Designing a nanobody against toxin HicA

The target is toxin HicA from Eubacteriales: MSTFIKFLLRLCRGPISNDISFDDMSRFLKSIGCSMRKKSGGSHRHFKHPDYEKTITLMENTAIRRYQINDVRELLEHLDMCPEEEE

The starting nanobody, numbered sequentially along its chain, is: QVQLVESGGGLVRTGGSLRLSCAASGSDVRGNNKKWYRQAPGLQREWIATIYIRDAVLYASSVEGRFTGSRENEETVYLYLNNLEPEDTAVYYCEVRDPRSGLTYWGQGTQVTVSS

Here is the predicted structure of the unmutated complex.
């Protein structure tokens, strides 16, 4: 199973991890087509996907929080990237 | 307008192999994830694989290790079916979703029949 798929499944399923780094999340978001913008000042980083209306905002110098992971999960569900549960 | 065309189905013996293809047209969905489903007679449609960007593929446990998905380009994905068993007999469908419109597109399907 690829690193991309392992990371995707962590975001889509199961308990929310609290050990996801900004760098790993940034790399993942870019890999699925997001572009990152740094607005003036601060540690805010804005990720935009061309097929999604909302902007994902992360903080470069801060650990990824639960609500930010939920925002990414919502993006993934919108992009039809989260697998259905098997039965 | 989006169109999906599956091909490559046929009749094979147990243990045989087939390559299915799905060609998607329409600029709105060319680079999107493409999913493979199958439906055997009397059963619900079953997800079997999702082909993401590049070479990333997620498989259902029922087919992992026997089926291999790949992307040739933005328009075309393949599903290689190996070590086929009679229970793999089904119509195989390709699916793509346009997240901007919310519409889901299906091909007409390609029949795979595995004889003992």
């Amino acid at each position: 199973m690829s690193t991309f798929i392992k990371f995707l499944l962590r975001l889509c399923r199961g308990p929310i991890s609290n050990d996801i780094s900004f760098d790993d999340m940034s790399r993942f978001l870019k890999s699925i087509g997001c572009s990152m913008r740094k607005k003036s000042g601060g540690s805010h980083r804005h990720f935009k996907h061309p097929d999604y209306e909302k902007t994902i905002t992360l903080m470069e110098n801060t650990a990824i929080r639960r609500y930010q992971i939920n925002d990414v999960r919502e993006l993934l569900e919108h992009l039809d990237m989260c697998p259905e549960e098997e039965e | 307008q989006v169109q999906l065309v599956e091909s490559g189905g046929g009749l094979v013996r147990t243990g045989g192999s087939l390559r299915l293809s799905c060609a998607a047209s329409g600029s709105d969905v060319r680079g999107n994830n493409k999913k493979w489903y199958r439906q055997a007679p009397g059963l619900q449609r079953e997800w079997i694989a999702t082909i993401y960007i590049r070479d990333a593929v997620l498989y259902a446990s029922s087919v992992e290790g026997r089926f291999t998905g790949s992307r040739e380009n933005e328009e075309t994905v393949y599903l290689y079916l190996n070590n086929l068993e009679p229970e793999d007999t089904a119509v195989y469908y390709c699916e793509v979703r346009d997240p901007r419109s919310g519409l889901t597109y299906w091909g007409q399907g390609t029949q795979v029949t595995v004889s003992s």

All structures and binding outcomes described here are computed predictions rather than measurements.

1. True or false: compared with the starting design, our first reference, swapping N to R at binder position 32 changes predicted binding very little. True. In CDR1, the asparagine has no lasting contact with the target, while arginine forms a salt bridge with target D51. The cost of pulling both charges away from water may cancel their attraction. The reference stays the same.

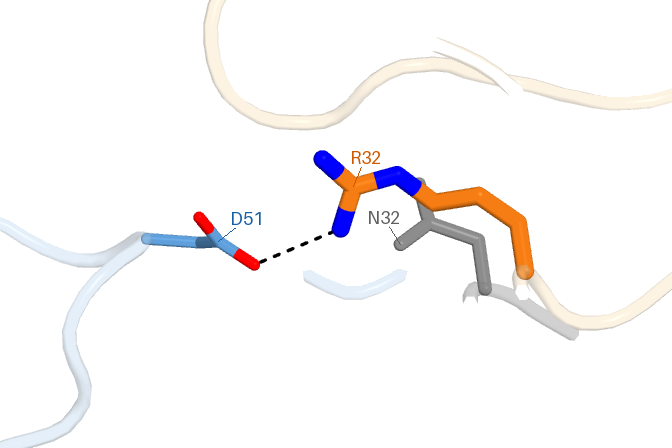
N to R at position 32 near target D51, with the old side chain gray, the new one orange and the target residue blue. These views use one predicted model apiece and draw its polar contacts as dashes; some don't hold up in repeat predictions, and the text doesn't count them.

2. Is the nanobody predicted to bind better with L to H at position 58? No, about the same. This CDR2 leucine rests against target I5, L9 and P83. The more polar histidine loses L9, while binder K35 and W47 pick up contacts with target E84, perhaps in compensation. Leucine stays.

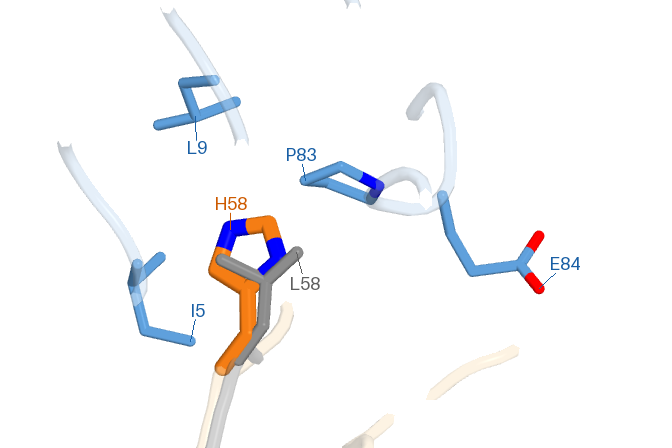
L to H at position 58, with target I5, L9, P83 and E84.

3. After Y to F at position 52, how well is the nanobody expected to bind? Probably less well than before. The CDR2 tyrosine nestles among target F4, I5, L8 and M81 and hydrogen-bonds to the M81 backbone. Phenylalanine keeps the hydrophobic contacts but lacks the hydroxyl, so the missing bond is the likely cause. The swap is dropped.

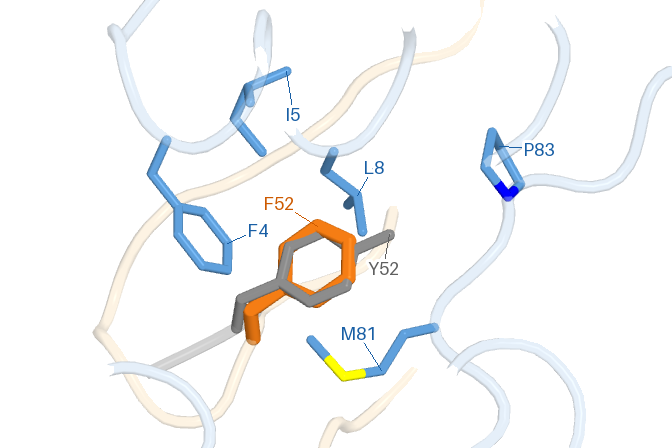
Y to F at position 52, with target F4, I5, L8 and M81.

4. True or false: Y to S at position 52 makes little difference to predicted binding. False; it deteriorates sharply. The variant cannot be placed reliably on the target, so its contacts are unknown. Serine has a hydroxyl, but is presumably too short to fill the ring's space or reach the target's M81 backbone. Tyrosine stays.

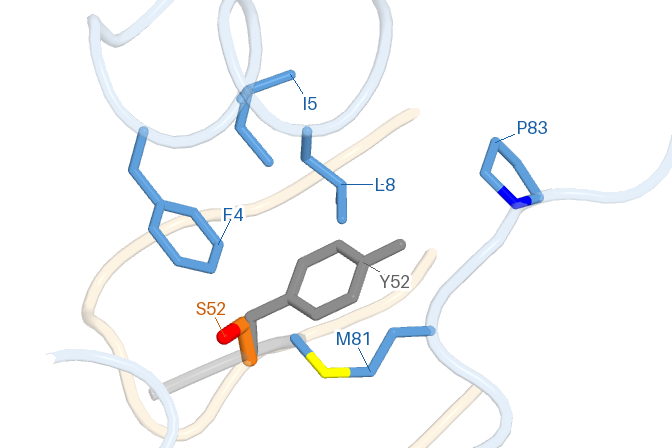
Y to S at position 52, laid onto the reference pose, with target F4, I5, L8 and M81.

5. Does L to P at position 58 improve modelled binding? No, it is far worse. Of leucine's partners, target I5, L9 and P83, proline retains only I5, although binder K35 and W47 gain contacts with target E84. Proline restricts the backbone and lacks an amide hydrogen, so it may also distort this end of CDR2. It is set aside.

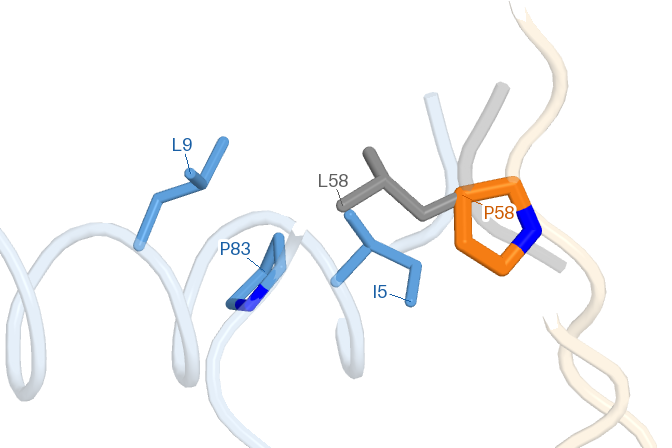
L to P at position 58, with target I5, L9 and P83.

6. After I to F at position 53, how does predicted binding compare? It is probably about as good as before. The CDR2 isoleucine touches target I32, and the larger ring reaches M81 as well. Nearby, binder R54 gains a hydrogen bond to the target's S31 backbone, but binder A56 loses target F4. This looks like an even trade, and the reference stands.

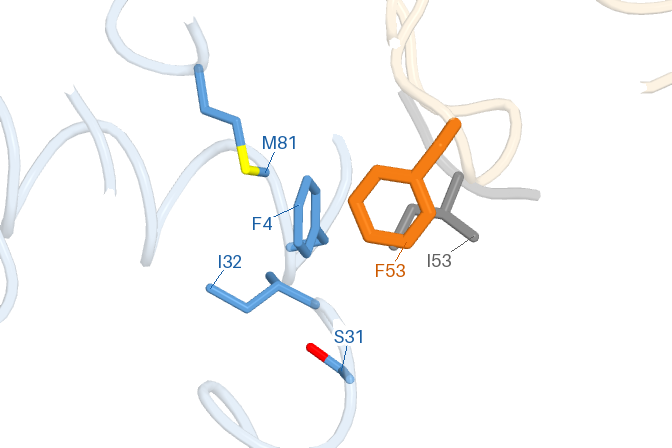
I to F at position 53, with target F4, S31, I32 and M81.

7. True or false: L to D at position 58 leaves predicted binding nearly unchanged. True. Aspartate keeps target I5 and gives up L9 and P83, while binder K35 and W47 gain target E84. Proline shows the same pattern yet fares far worse, which suggests that its trouble lies in the backbone more than in lost packing. Leucine remains.

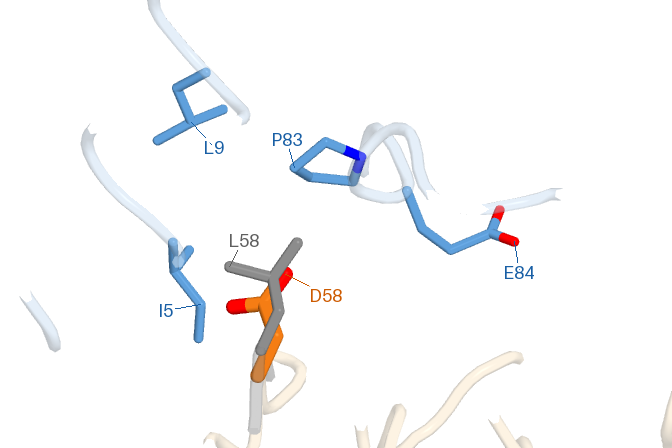
L to D at position 58, with target I5, L9, P83 and E84.

8. Is the nanobody expected to bind better with V to L at position 57? No, worse. Both side chains at this CDR2 position only graze target I5, so the contacts do not explain the decline. Valine is kept.

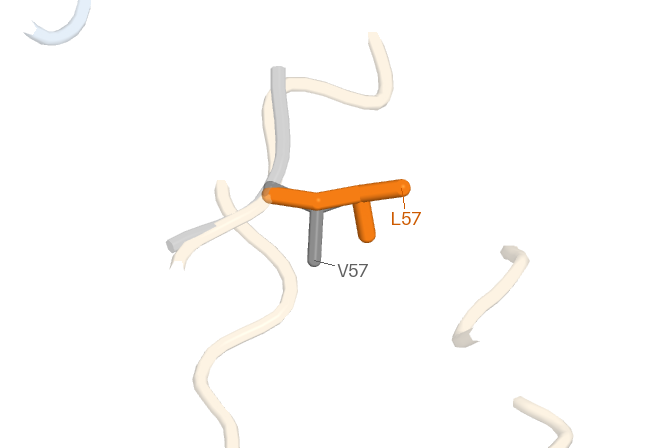
V to L at position 57, with no target residue close enough to be drawn.

9. After R to Y at position 97, how well is the nanobody predicted to bind? Probably better than before. The CDR3 arginine lies against target D80 and hydrogen-bonds to the backbone of target H78. Tyrosine keeps the D80 contact but loses that bond, and the backbone of binder P99 also loses its bond to H78. These losses do not explain a gain, though a stiff ring may cost less to hold in place than a flexible arginine. The Y97 design becomes the reference.

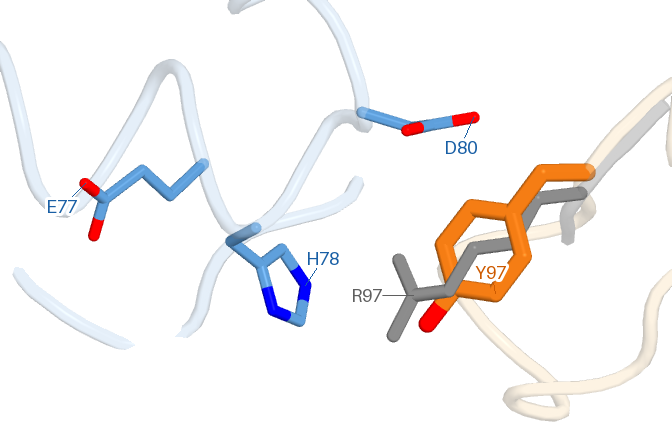
R to Y at position 97, with target E77, H78 and D80.

10. True or false: with Y97 now in the reference, Y to S at position 52 barely alters predicted binding. False; it again falls steeply. As in round 4, no trustworthy bound arrangement emerges. The change in CDR3 apparently cannot replace the hold that binder Y52 has on target F4, I5, L8 and M81. The swap is discarded.

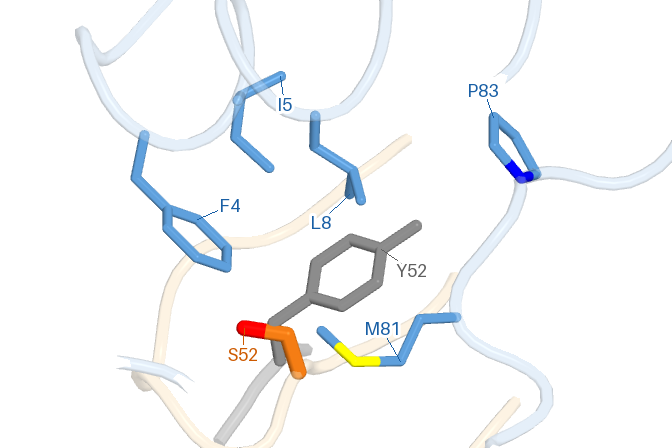
Y to S at position 52, with target F4, I5, L8 and M81.

11. Does R to G at position 54 strengthen computed binding? No, it is about the same. The CDR2 arginine leans on target S31, whereas glycine has no persistent partner. Binder I53 also loses target I32, and binder N33 loses a hydrogen bond to the target's D80 backbone. These contacts seem dispensable here, but the reference keeps arginine.

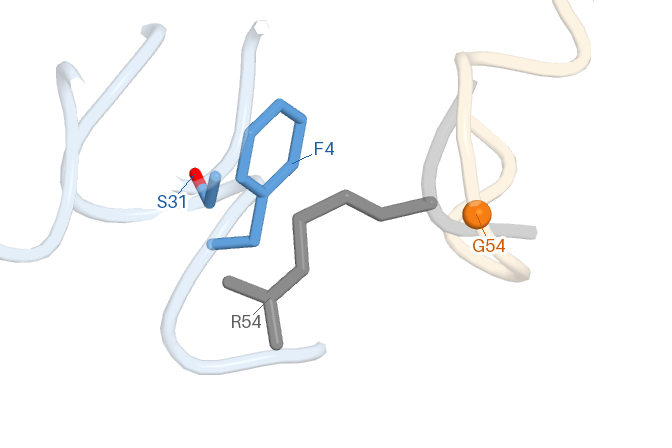
R to G at position 54, with target F4 and S31.

12. After A to V at position 56, how does modelled binding fare? Probably less well than before. Both residues touch target F4 and I5 from CDR2, but with valine, binder L58 loses target L9 and binder N33 loses its bond to target D80. The branched side chain may crowd a snug spot and shift the interface. Alanine stays.

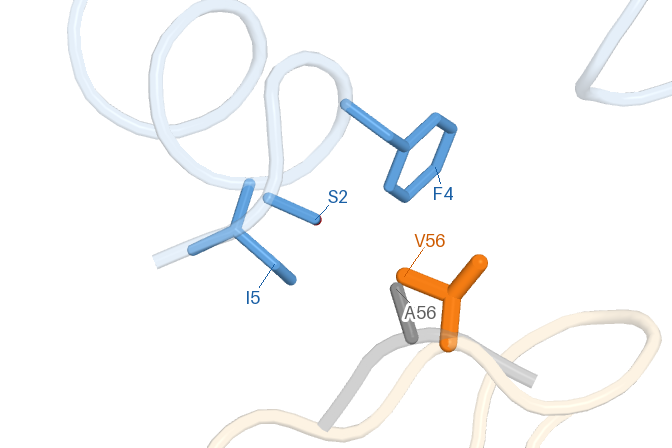
A to V at position 56, with target S2, F4 and I5.

13. True or false: N to D at position 33 has little effect on predicted binding. False; it deteriorates greatly. The CDR1 asparagine hydrogen-bonds to the backbone of target D80, while the variant's position on the target is uncertain. Aspartate is similar in size, but its side chain cannot donate a hydrogen bond, and its negative charge probably repels D80. Asparagine is retained.

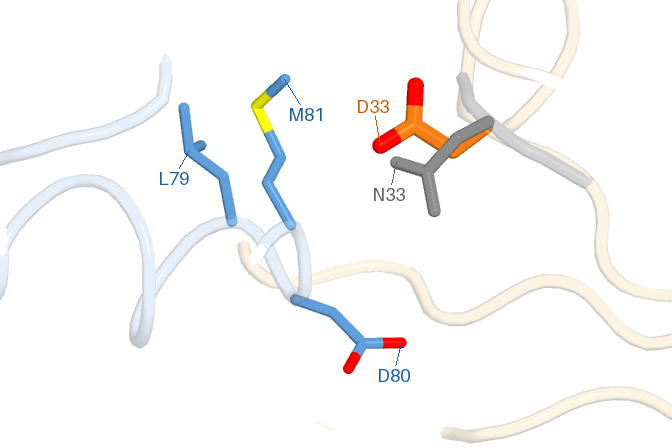
N to D at position 33, laid onto the reference pose, with target L79, D80 and M81.

14. Is the nanobody predicted to bind better with R to K at position 54? No, about the same. Lysine is also long and positively charged, and it rests on target S31 as arginine does. The reference is unchanged.

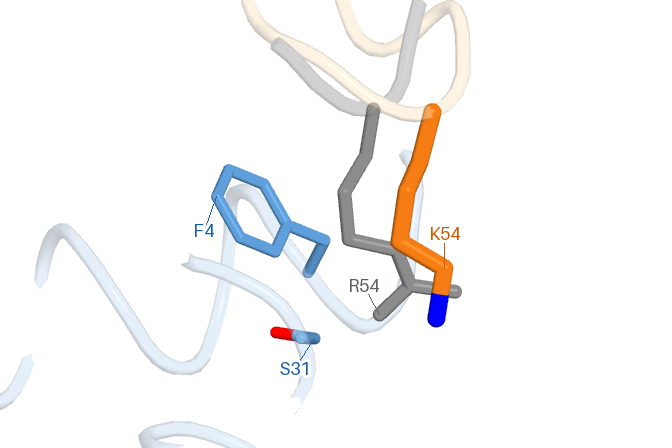
R to K at position 54, with target F4 and S31.

15. After Y to I at position 52, how well is the nanobody expected to bind? Probably far less well than before. Isoleucine merely brushes target I5, L8 and M81, losing F4 and the bond to the M81 backbone. Binder N33 gains a hydrogen bond to the target's L79 backbone, evidently too little to compensate. Hydrophobic character seems insufficient without the ring's reach, and tyrosine stays.

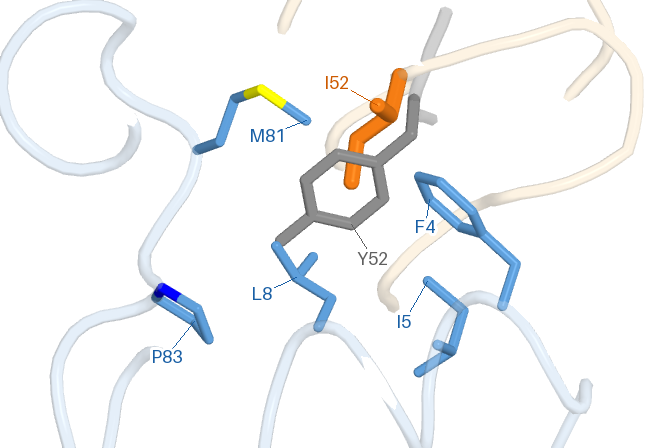
Y to I at position 52, with target F4, I5, L8 and M81.

16. True or false: K to W at position 35 hardly changes computed binding. False; it becomes much weaker. The CDR1 lysine forms a salt bridge with target D80, and the variant yields no dependable model of the complex. Tryptophan removes the charge and adds bulk. It may also leave the repulsion between binder E95 and target D80 unbalanced. Lysine is kept.

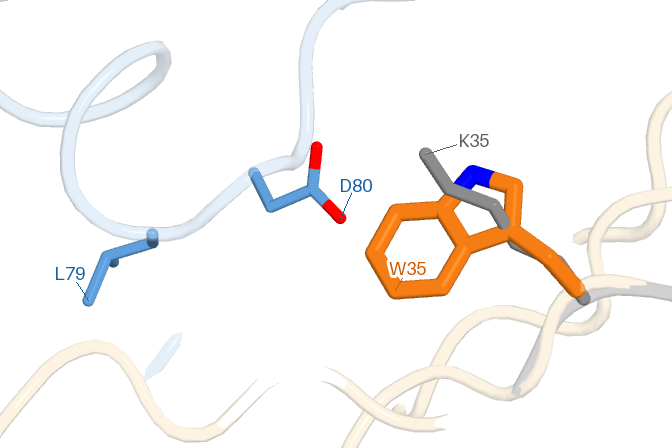
K to W at position 35, laid onto the reference pose, with target L79 and D80.

17. Does I to M at position 53 improve predicted binding? No, it is about the same. Methionine keeps target I32 and adds M81, and the backbone of binder S61 gains a hydrogen bond to target E86. As with phenylalanine, reaching farther brings no clear benefit, so isoleucine remains.

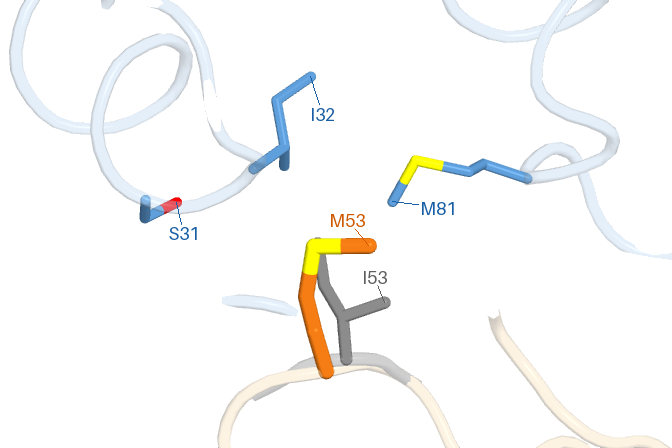
I to M at position 53, with target S31, I32 and M81.

18. After L to Y at position 58, how well is the nanobody predicted to bind? Probably better than before. Tyrosine preserves leucine's contacts with target I5, L9 and P83 and adds a hydrogen bond to target R13. Binder K35 gains a salt bridge with target E84, and binder W47 settles against target E84 and E86. Histidine, proline and aspartate also bring the E84 contacts without improving the design, so the likelier advantage is intact packing combined with the R13 bond. Y58 joins Y97 in the reference.

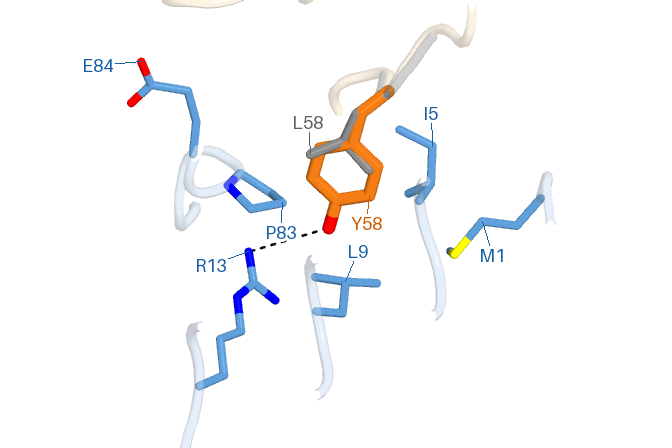
L to Y at position 58, with target I5, L9, R13, P83 and E84.

19. True or false: compared with this reference, R to E at position 54 changes predicted binding very little. True. Arginine here touches target F4 and S31, while glutamate makes no stable contact. With glycine, lysine and now a reversed charge all tolerated, this side chain probably contributes little. Arginine stays.

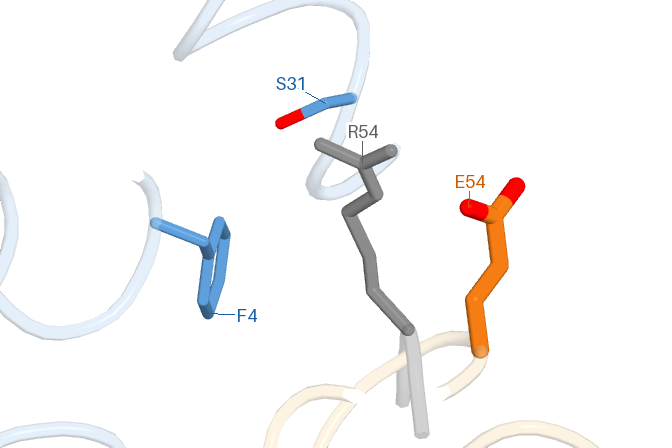
R to E at position 54, with target F4 and S31.

The best design carries R to Y at position 97 and L to Y at position 58. Its interface is modelled with confidence, and it is predicted to bind far better than the starting nanobody. Its sequence is: QVQLVESGGGLVRTGGSLRLSCAASGSDVRGNNKKWYRQAPGLQREWIATIYIRDAVYYASSVEGRFTGSRENEETVYLYLNNLEPEDTAVYYCEVYDPRSGLTYWGQGTQVTVSS

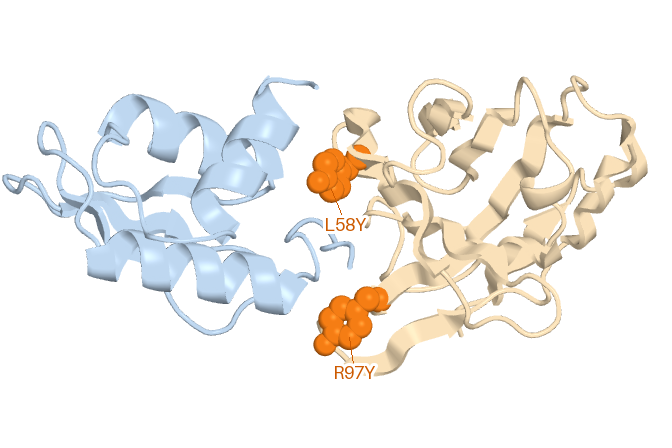
The final complex, with the target pale blue, the binder pale orange and the swapped side chains Y58 and Y97 as orange spheres.

The predictions favor a binder that covers HicA's hydrophobic patch of F4, I5, L8, L9, M81 and P83 with aromatic rings that can also hydrogen-bond. Tyrosine does this at binder position 52, reaching the target's M81 backbone, and at 58, reaching target R13. Beside them, small alanine is preferred at 56 and valine at 57. Position 53 accepts each hydrophobic residue tried, and 54 tolerates wide changes in size and charge.

Around target D80, the predictions favor a neutral asparagine at binder position 33, tyrosine over arginine at 97, and a positive lysine at 35, which also pairs with target E84. Binder Y37, W47 and S61 meet the target's acidic tail, and binder P99 and R100 sit by target D51, but no swap tests their importance.

The changes to avoid, by these predictions, are losing the ring or hydroxyl at 52, proline at 58, extra bulk at 56 or 57, a negative charge at 33, and a bulky neutral residue at 35.